The target is an SRPBCC family protein from Pseudomonadota.

Target sequence: MRLHKVTVTREAVIPGAPADVFAFIAAEDVLPKVLTGYLVLPAVVRTSGNTGPWDVPGSARVVHLADGTTAREQVTEFSPPDRFAYKVWDFGNPILKRLASEARGEWTFVAAPGGTRVTWTYTFIAKNGVAAIPLSGIAQVLWRGYMDVCLENSVRLMTPTSTTARALAKL

Starting binder sequence: GFIKKLFESFERLYKYYKENDEDSKEEFYEYAEFYKQFFLYFEKYLDLDDEDYYYKDKFKKIYKKLFQ

Predicted structure:
């Protein structure tokens, strides 16, 4: 069966060496810190139900969103410092549930001036070719910005002069 | 802006429906409802300019014809 993919790719340079930026992005507790919401898209408030360590491919969990919905998430690749990948399914959001069977996320990390260039690719698997049309609209109008908020938060938190970065440095 | 891009996405769906209408009719109407929900949310949360209202009104006219 042919897959109908809707893909968004975003990039940023995050301060820090690739190993440090990888560790930040792939941390078990990162999502509520960086997925803080965008327009109608809710923040992540917590995760639960881990089936194993988050640095082991196959480990799964439940992601809880500020609107009371959930989604399931599973690590599919954990290759520090170069690549981190995962899949998301069982969307609680009624529109995503109707349009997509799953999504796949991929992060790559390459040293660059000013830190680490991260490339984040997020791919929705539409339920069929017709569903891909509104899903592409959601991706272009909403999901791109949701990802940019995450990257902006990541830059802020990894910058030594931020209050949050100073707090993390004390741990 | 967001409203124009949202309308352009709807316009692609409408074009698909016109070209394939017997096979996609129920899905088209269901998905048109999703666009209606998004237009209502954006009107509530964003300060719309004249261009935004132009595209919102275009969507509204097409939507109204489809559900007469």
């Amino acid at each position: 069966m042919r897959l109908h993919k809707v893909t968004v790719t975003r990039e940023a340079v995050i301060p820090g060496a690739p190993a440090d930026v990888f560790a930040f992005i792939a941390a078990e507790d990162v999502l509520p810190k960086v997925l803080t919401g965008y327009l109608v898209l809710p923040a992540v408030v917590r995760t639960s139900g881990n089936t194993g360590p988050w640095d082991v491919p196959g480990s799964a969990r439940v992601v809880h969103l500020a609107d009371g919905t959930t989604a399931r998430e599973q690590v599919t690749e954990f290759s520090p410092p170069d690549r981190f990948a995962y899949k998301v399914w069982d969307f609680g959001n009624p529109i995503l549930k109707r349009l997509a069977s799953e999504a796949r996320g991929e992060w790559t990390f390459v040293a660059a001036p000013g830190g680490t260039r991260v490339t984040w690719t997020y791919t929705f698997i539409a339920k069929n070719g017709v569903a891909a049309i509104p899903l592409s609209g959601i991706a272009q109008v909403l999901w791109r910005g949701y990802m940019d908020v995450c990257l902006e938060n990541s830059v802020r938190l990894m910058t030594p002069t931020s209050t949050t970065a100073r707090a993390l440095a004390k741990l | 802006g967001f409203i124009k891009k949202l309308f352009e996405s709807f316009e692609r769906l409408y074009k698909y429906y016109k070209e394939n209408d017997e096979d996609s009719k129920e899905e088209f109407y269901e998905y048109a409802e999703f666009y209606k929900q998004f237009f209502l949310y954006f009107e509530k949360y964003l300060d719309l300019d004249d261009e935004d209202y132009y595209y919102k009104d275009k969507f509204k006219k097409i939507y109204k014809k489809l559900f007469q």

All structures and outcomes described here are computed predictions about the binding interface, not measurements.

Judge the F2L+Y31I+Y41V design: does predicted binding to the target drop? Yes, it drops steeply. In the starting binder, Phe2 on the first helix rests against target Leu39 and Val141. On the second helix, Tyr41 touches target Val40, while Tyr31 hydrogen-bonds to target Arg98 and lies against it, Leu99, Val130, Ala131 and Pro134. Each swap trades a ring for a smaller side chain, probably giving up buried surface, but no reliable complex emerges to show which loss matters.

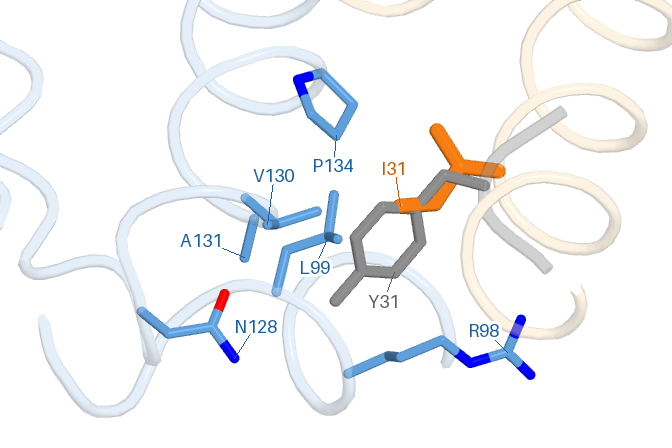
Binder swap Y31I is shown near target Arg98, Leu99, Val130 and Pro134, with the old side chain gray, the new one orange and the target's residues blue. Only one of the repeated predictions is pictured each time, with dashes for its possible hydrogen bonds; the text follows the consensus of the predictions, so the two can differ.

How does Y16Q+F38S+Y41M affect the binder's recognition of the target? Predicted recognition suffers badly. In the parent sequence, Tyr16 on the first helix covers target Val130 and Ile133, and Phe38 on the second meets target Ile95, Ile138 and Leu142. Polar glutamine and serine seem poor matches for these greasy surfaces. However, the design cannot be placed with confidence, and their effects cannot be separated from that of binder Met41.

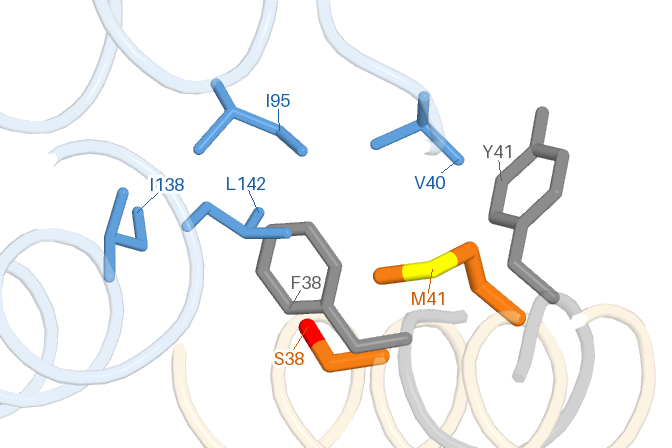
Binder swaps F38S+Y41M are shown with target Val40, Ile95, Ile138 and Leu142.

Does K5L+E30D+Y35W make the binder–target association less stable? Yes, the modelled association is far less stable. Binder Lys5 sits near the like charge of target Arg144, binder Glu30 forms a salt bridge with target Arg98, and binder Tyr35 leans on target Pro134. Any relief from removing the lysine may be outweighed by aspartate's shorter reach or tryptophan's bulk, though the new arrangement is too uncertain to tell.

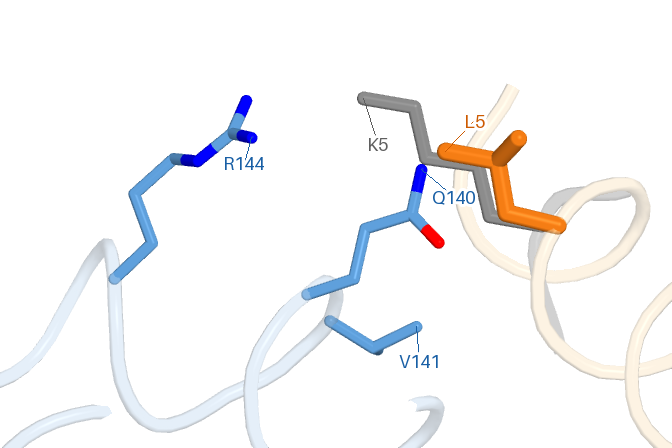
Binder swap K5L, laid onto the earlier design's pose, is shown with target Gln140, Val141 and Arg144.

Could you check whether F38I gives the target a stronger partner than the parent sequence? Yes, it is predicted to be a stronger partner. Binder Phe38 reaches target Ile95, Ile138 and Leu142, whereas the new isoleucine touches only Ile138. The contacts alone therefore do not explain the gain. A compact hydrophobic side chain may simply let the helix settle more comfortably. F38I is carried forward into the parent sequence.

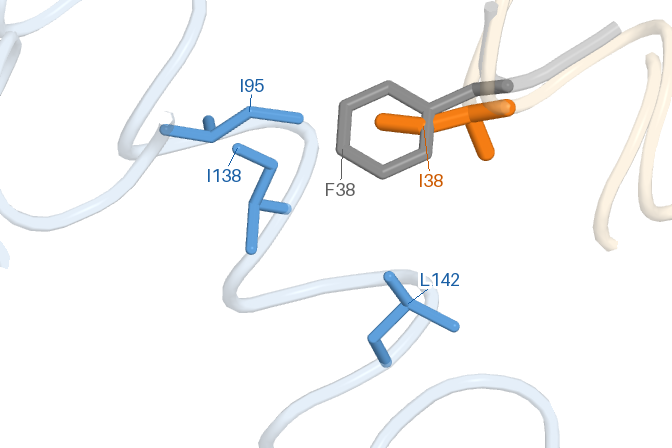
Binder swap F38I is shown with target Ile95, Ile138 and Leu142.

Consider L13D+E27F+Y41A: does computed binding fall? Yes, it falls a long way. In the parent sequence, Leu13 contacts target Ile133, while Glu27 pairs with target Arg98 and hydrogen-bonds to target Asn128. Binder Tyr41 now lies against target Leu39 and Val40 and bonds to their backbone. The swaps put a charge beside a hydrophobic residue and remove the groups that make those polar bonds. Any of this could explain why no dependable binding mode appears.

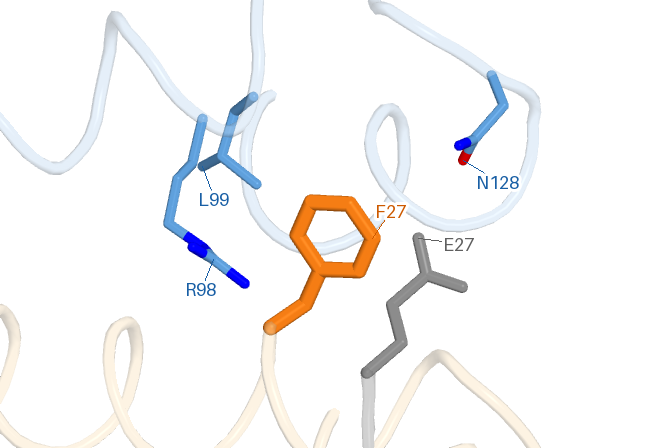
Binder swap E27F is shown with target Arg98, Leu99 and Asn128.

What does Y31H do to recognition of the target? Recognition is predicted to suffer severely. This swap alone leaves the binder without a convincing placement, which marks position 31 as sensitive. Binder Tyr31 spans target Arg98, Leu99, Val130, Ala131 and Pro134. Histidine keeps a ring and can form hydrogen bonds, but it is smaller and more polar, so it probably covers this largely nonpolar patch poorly.

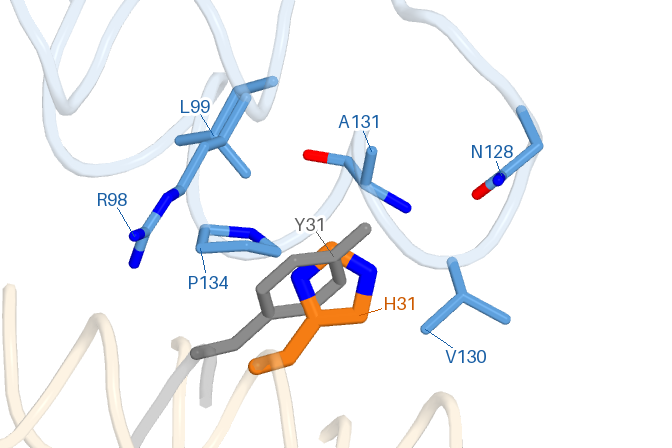
Binder swap Y31H is shown with target Arg98, Leu99, Val130, Ala131 and Pro134.

Is the association less stable with L13W? Yes, it is expected to be much less stable. Binder Leu13, on the first helix, sits against target Ile133, and the tryptophan design yields no trustworthy contacts to compare. Since both side chains are hydrophobic, size or shape is the likely problem: a broad, rigid indole may not fit where leucine does.

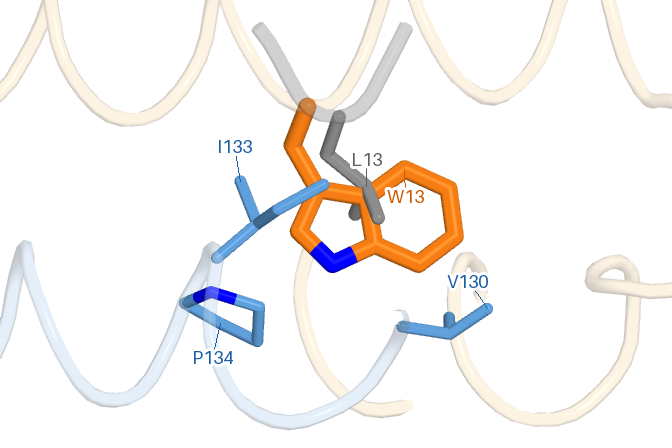
Binder swap L13W is shown with target Val130, Ile133 and Pro134.

Does E27K+Y35F+Y41D offer the target a stronger partner than the parent sequence? No, the prediction is a far weaker one. Lysine at binder position 27 replaces the salt bridge to target Arg98 with a potential repulsion. Meanwhile, binder Tyr35 loses its hydroxyl near target Pro134, and Tyr41 loses the ring that meets target Leu39 and Val40. Charge reversal is a plausible culprit, but with combined swaps and an unresolved complex it remains only a suspect.

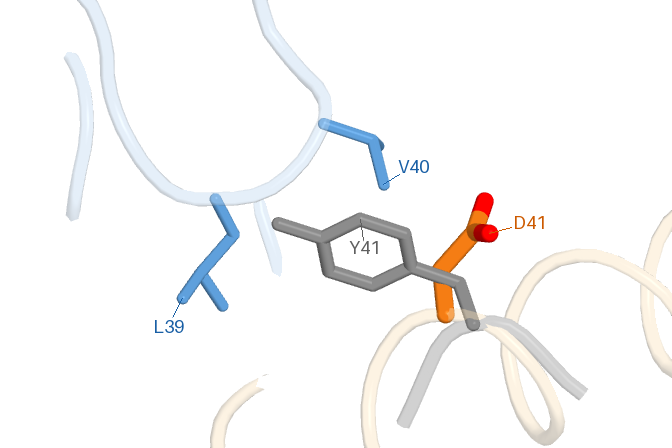
Binder swap Y41D is shown with target Leu39 and Val40.

Judge F2R+E27T+Y31V: does modelled binding drop? Yes, sharply. Arginine brings a charge to where binder Phe2 meets target Leu39 and Val141. Threonine cannot reproduce the salt bridge from binder Glu27 to target Arg98, and valine offers much less surface than binder Tyr31. The binder's placement is uncertain and no swap is isolated, although the result fits the earlier losses with smaller residues at position 31.

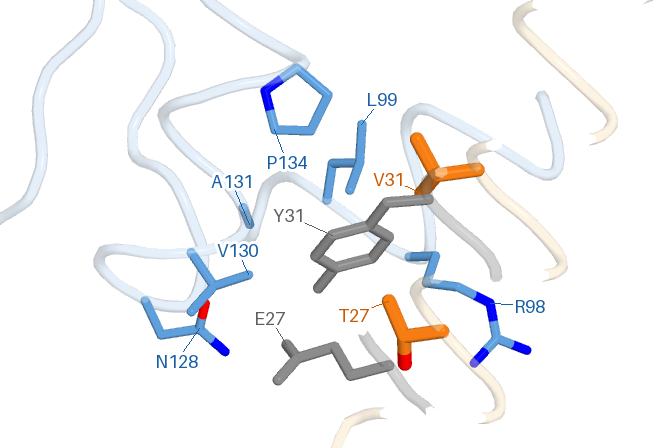
Binder swaps Y31V+E27T are shown with target Arg98, Leu99, Asn128 and Pro134.

Can you work out the effect of I38W on recognition? Computed recognition is much poorer. Binder Ile38 touches target Ile138, and tryptophan keeps that contact while adding target Ile95 and Pro134. The wider reach does not account for the loss. Since isoleucine also outperforms phenylalanine here, a reasonable inference is that large rings hinder the fit of the surrounding helix.

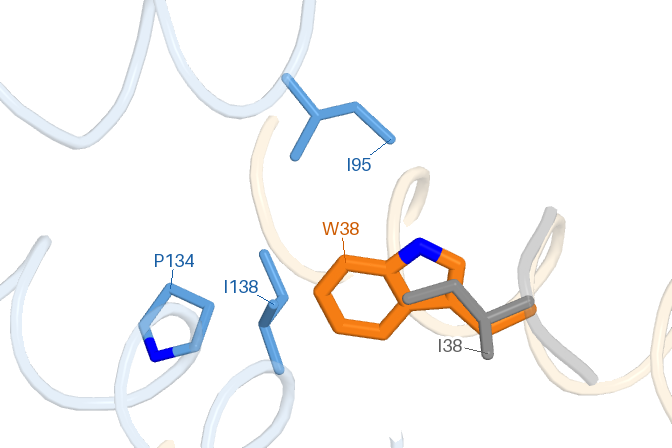
Binder swap I38W is shown with target Ile95, Pro134 and Ile138.

Does Y31F+F34I+Q37I destabilise the association? No, the predicted association becomes more stable. Binder Phe31 gives up the hydrogen bond to target Arg98 but retains all of tyrosine's packing partners, suggesting that the ring matters more than the hydroxyl. Binder Ile34 keeps target Ile95 and Leu99 but loses Arg98, and position 37 only grazes target Ile95 before and after. Elsewhere, binder Tyr45 gains contact with target Leu39 and Val40. No single swap can take the credit, and all three join the parent sequence.

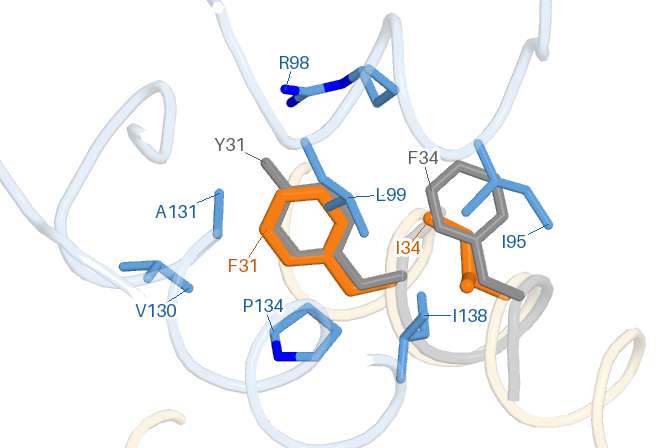
Binder swaps Y31F+F34I are shown with target Ile95, Arg98, Leu99, Val130 and Pro134.

Would E30F+Y45F+L46H make a stronger partner than this parent sequence? No, it is modelled as a much weaker one. Phenylalanine cannot keep the salt bridge between binder Glu30 and target Arg98. Binder Tyr45 loses its hydroxyl beside target Leu39 and Val40, and Leu46, a binder loop residue that just brushes Leu39, becomes more polar. The missing charge pair may matter, but there is no credible bound structure to confirm it.

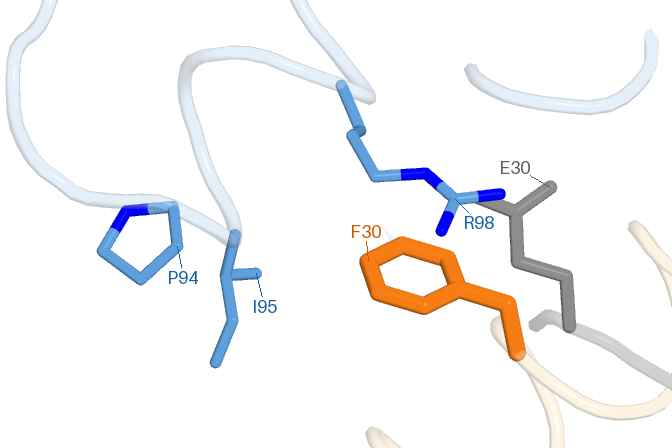
Binder swap E30F is shown with target Pro94, Ile95 and Arg98.

Take Y41G: does predicted binding drop? No, it holds about steady. Binder Tyr41 now rests against target Val40, which glycine hardly reaches, and binder Glu30 also stops packing against target Arg98. Removing a whole side chain at so little cost suggests that this ring contributes little in the current setting. The swap is not kept.

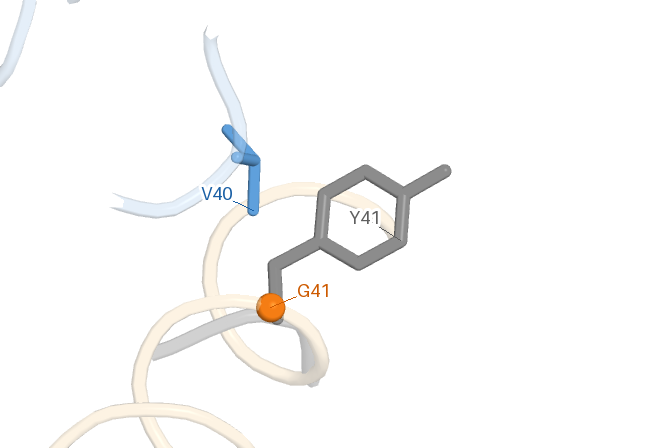
Binder swap Y41G is shown with target Val40.

How does recognition respond to F2K+Y41D+Y45K? Predicted recognition improves. Binder Phe2 touches only target Val141 in the parent sequence, whereas Lys2 lies along target Tyr38, Leu39 and Val141 and hydrogen-bonds to that tyrosine. Binder Asp41 stays against target Val40 and adds a hydrogen bond to its backbone. Binder Lys45 gives up Val40 but still touches target Leu39 and bonds to its backbone. Elsewhere, binder Ile34 regains target Arg98, and binder Ile38 picks up target Ile95 and Leu142.

This target loop appears to suit side chains that combine packing with a polar tip, as lysine does with its long carbon chain and terminal amine. The swaps are carried forward together, their separate contributions unknown. Y41D also occurs in an earlier design that fares badly, which shows why a group's result cannot be assigned to each member.

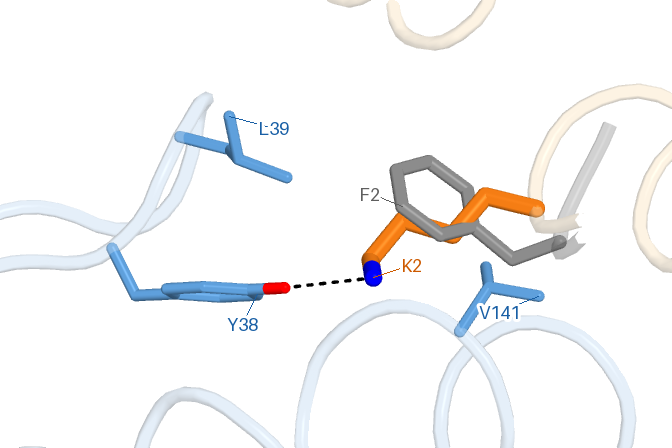
Binder swap F2K is shown with target Tyr38, Leu39 and Val141.

Does I38R make the association less stable? Yes, computed stability falls greatly. Binder Ile38 sits among target Ile95, Ile138 and Leu142, none of which offers a side chain to balance a charge. Arginine is long and costly to bury, which probably explains why the design finds no well-defined place on the target.

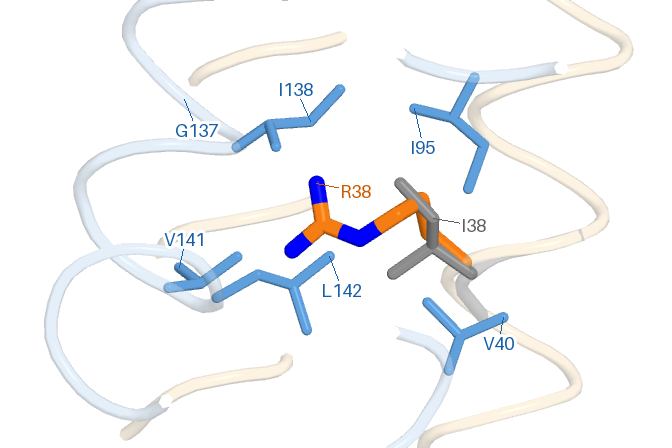
Binder swap I38R, laid onto the earlier design's pose, is shown with target Ile95, Ile138, Val141 and Leu142.

Can you tell whether K5I gives the target a stronger partner than the parent sequence? The prediction is a roughly equivalent one. Isoleucine keeps binder Lys5's contact with target Gln140, adds Val141 and removes the like charge near Arg144. Binder Leu6 also gains target Gly137 and Ile138. However, binder Lys2 loses its hold on target Tyr38, and binder Ser9 loses its hydrogen bond to the backbone of target Ile133. The gains and losses may cancel, and the parent sequence keeps Lys5.

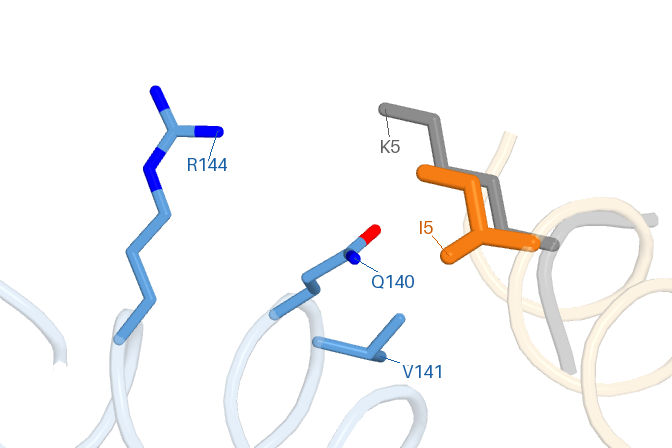
Binder swap K5I is shown with target Gln140, Val141 and Arg144.

The best design overall carries F2K+Y31F+F34I+Q37I+F38I+Y41D+Y45K. Its interface is modelled with confidence, and it is predicted to bind far better than the starting binder.

Final binder sequence: GKIKKLFESFERLYKYYKENDEDSKEEFYEFAEIYKIIFLDFEKKLDLDDEDYYYKDKFKKIYKKLFQ

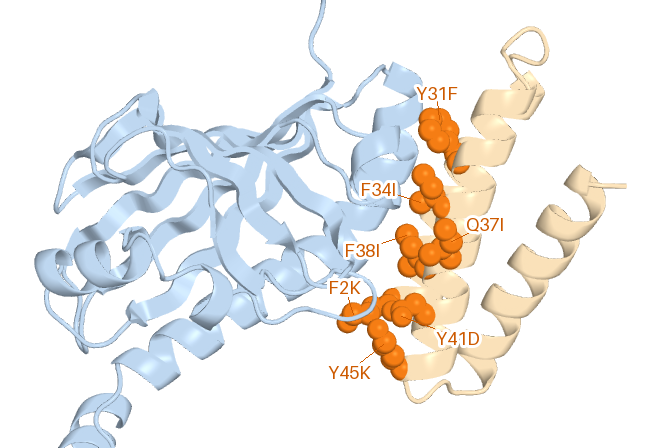
The whole final complex is shown with the target pale blue, the binder pale orange and the side chains that differ from the start as orange spheres.

For this target, the predictions favor a hydrophobic core of well-matched size, supplied mostly by the binder's second helix. Position 31 suits a phenylalanine or tyrosine ring across target Arg98, Leu99, Val130, Ala131 and Pro134. Position 38 suits compact isoleucine against target Ile95, Ile138 and Leu142, and position 13 prefers leucine to tryptophan against target Ile133. Binder Tyr16, Ile34, Tyr35 and Phe42 complete this surface, though none is tested alone.

Around that core, the favored design keeps binder Glu27 and Glu30 paired with target Arg98. It also uses binder Lys2, Asp41 and Lys45 to pack and hydrogen-bond along the target's Tyr38–Val40 loop, although the evidence for both features comes from combined swaps. The clearest things to avoid, by these predictions, are histidine at binder position 31, tryptophan at 13 or 38, and arginine at 38.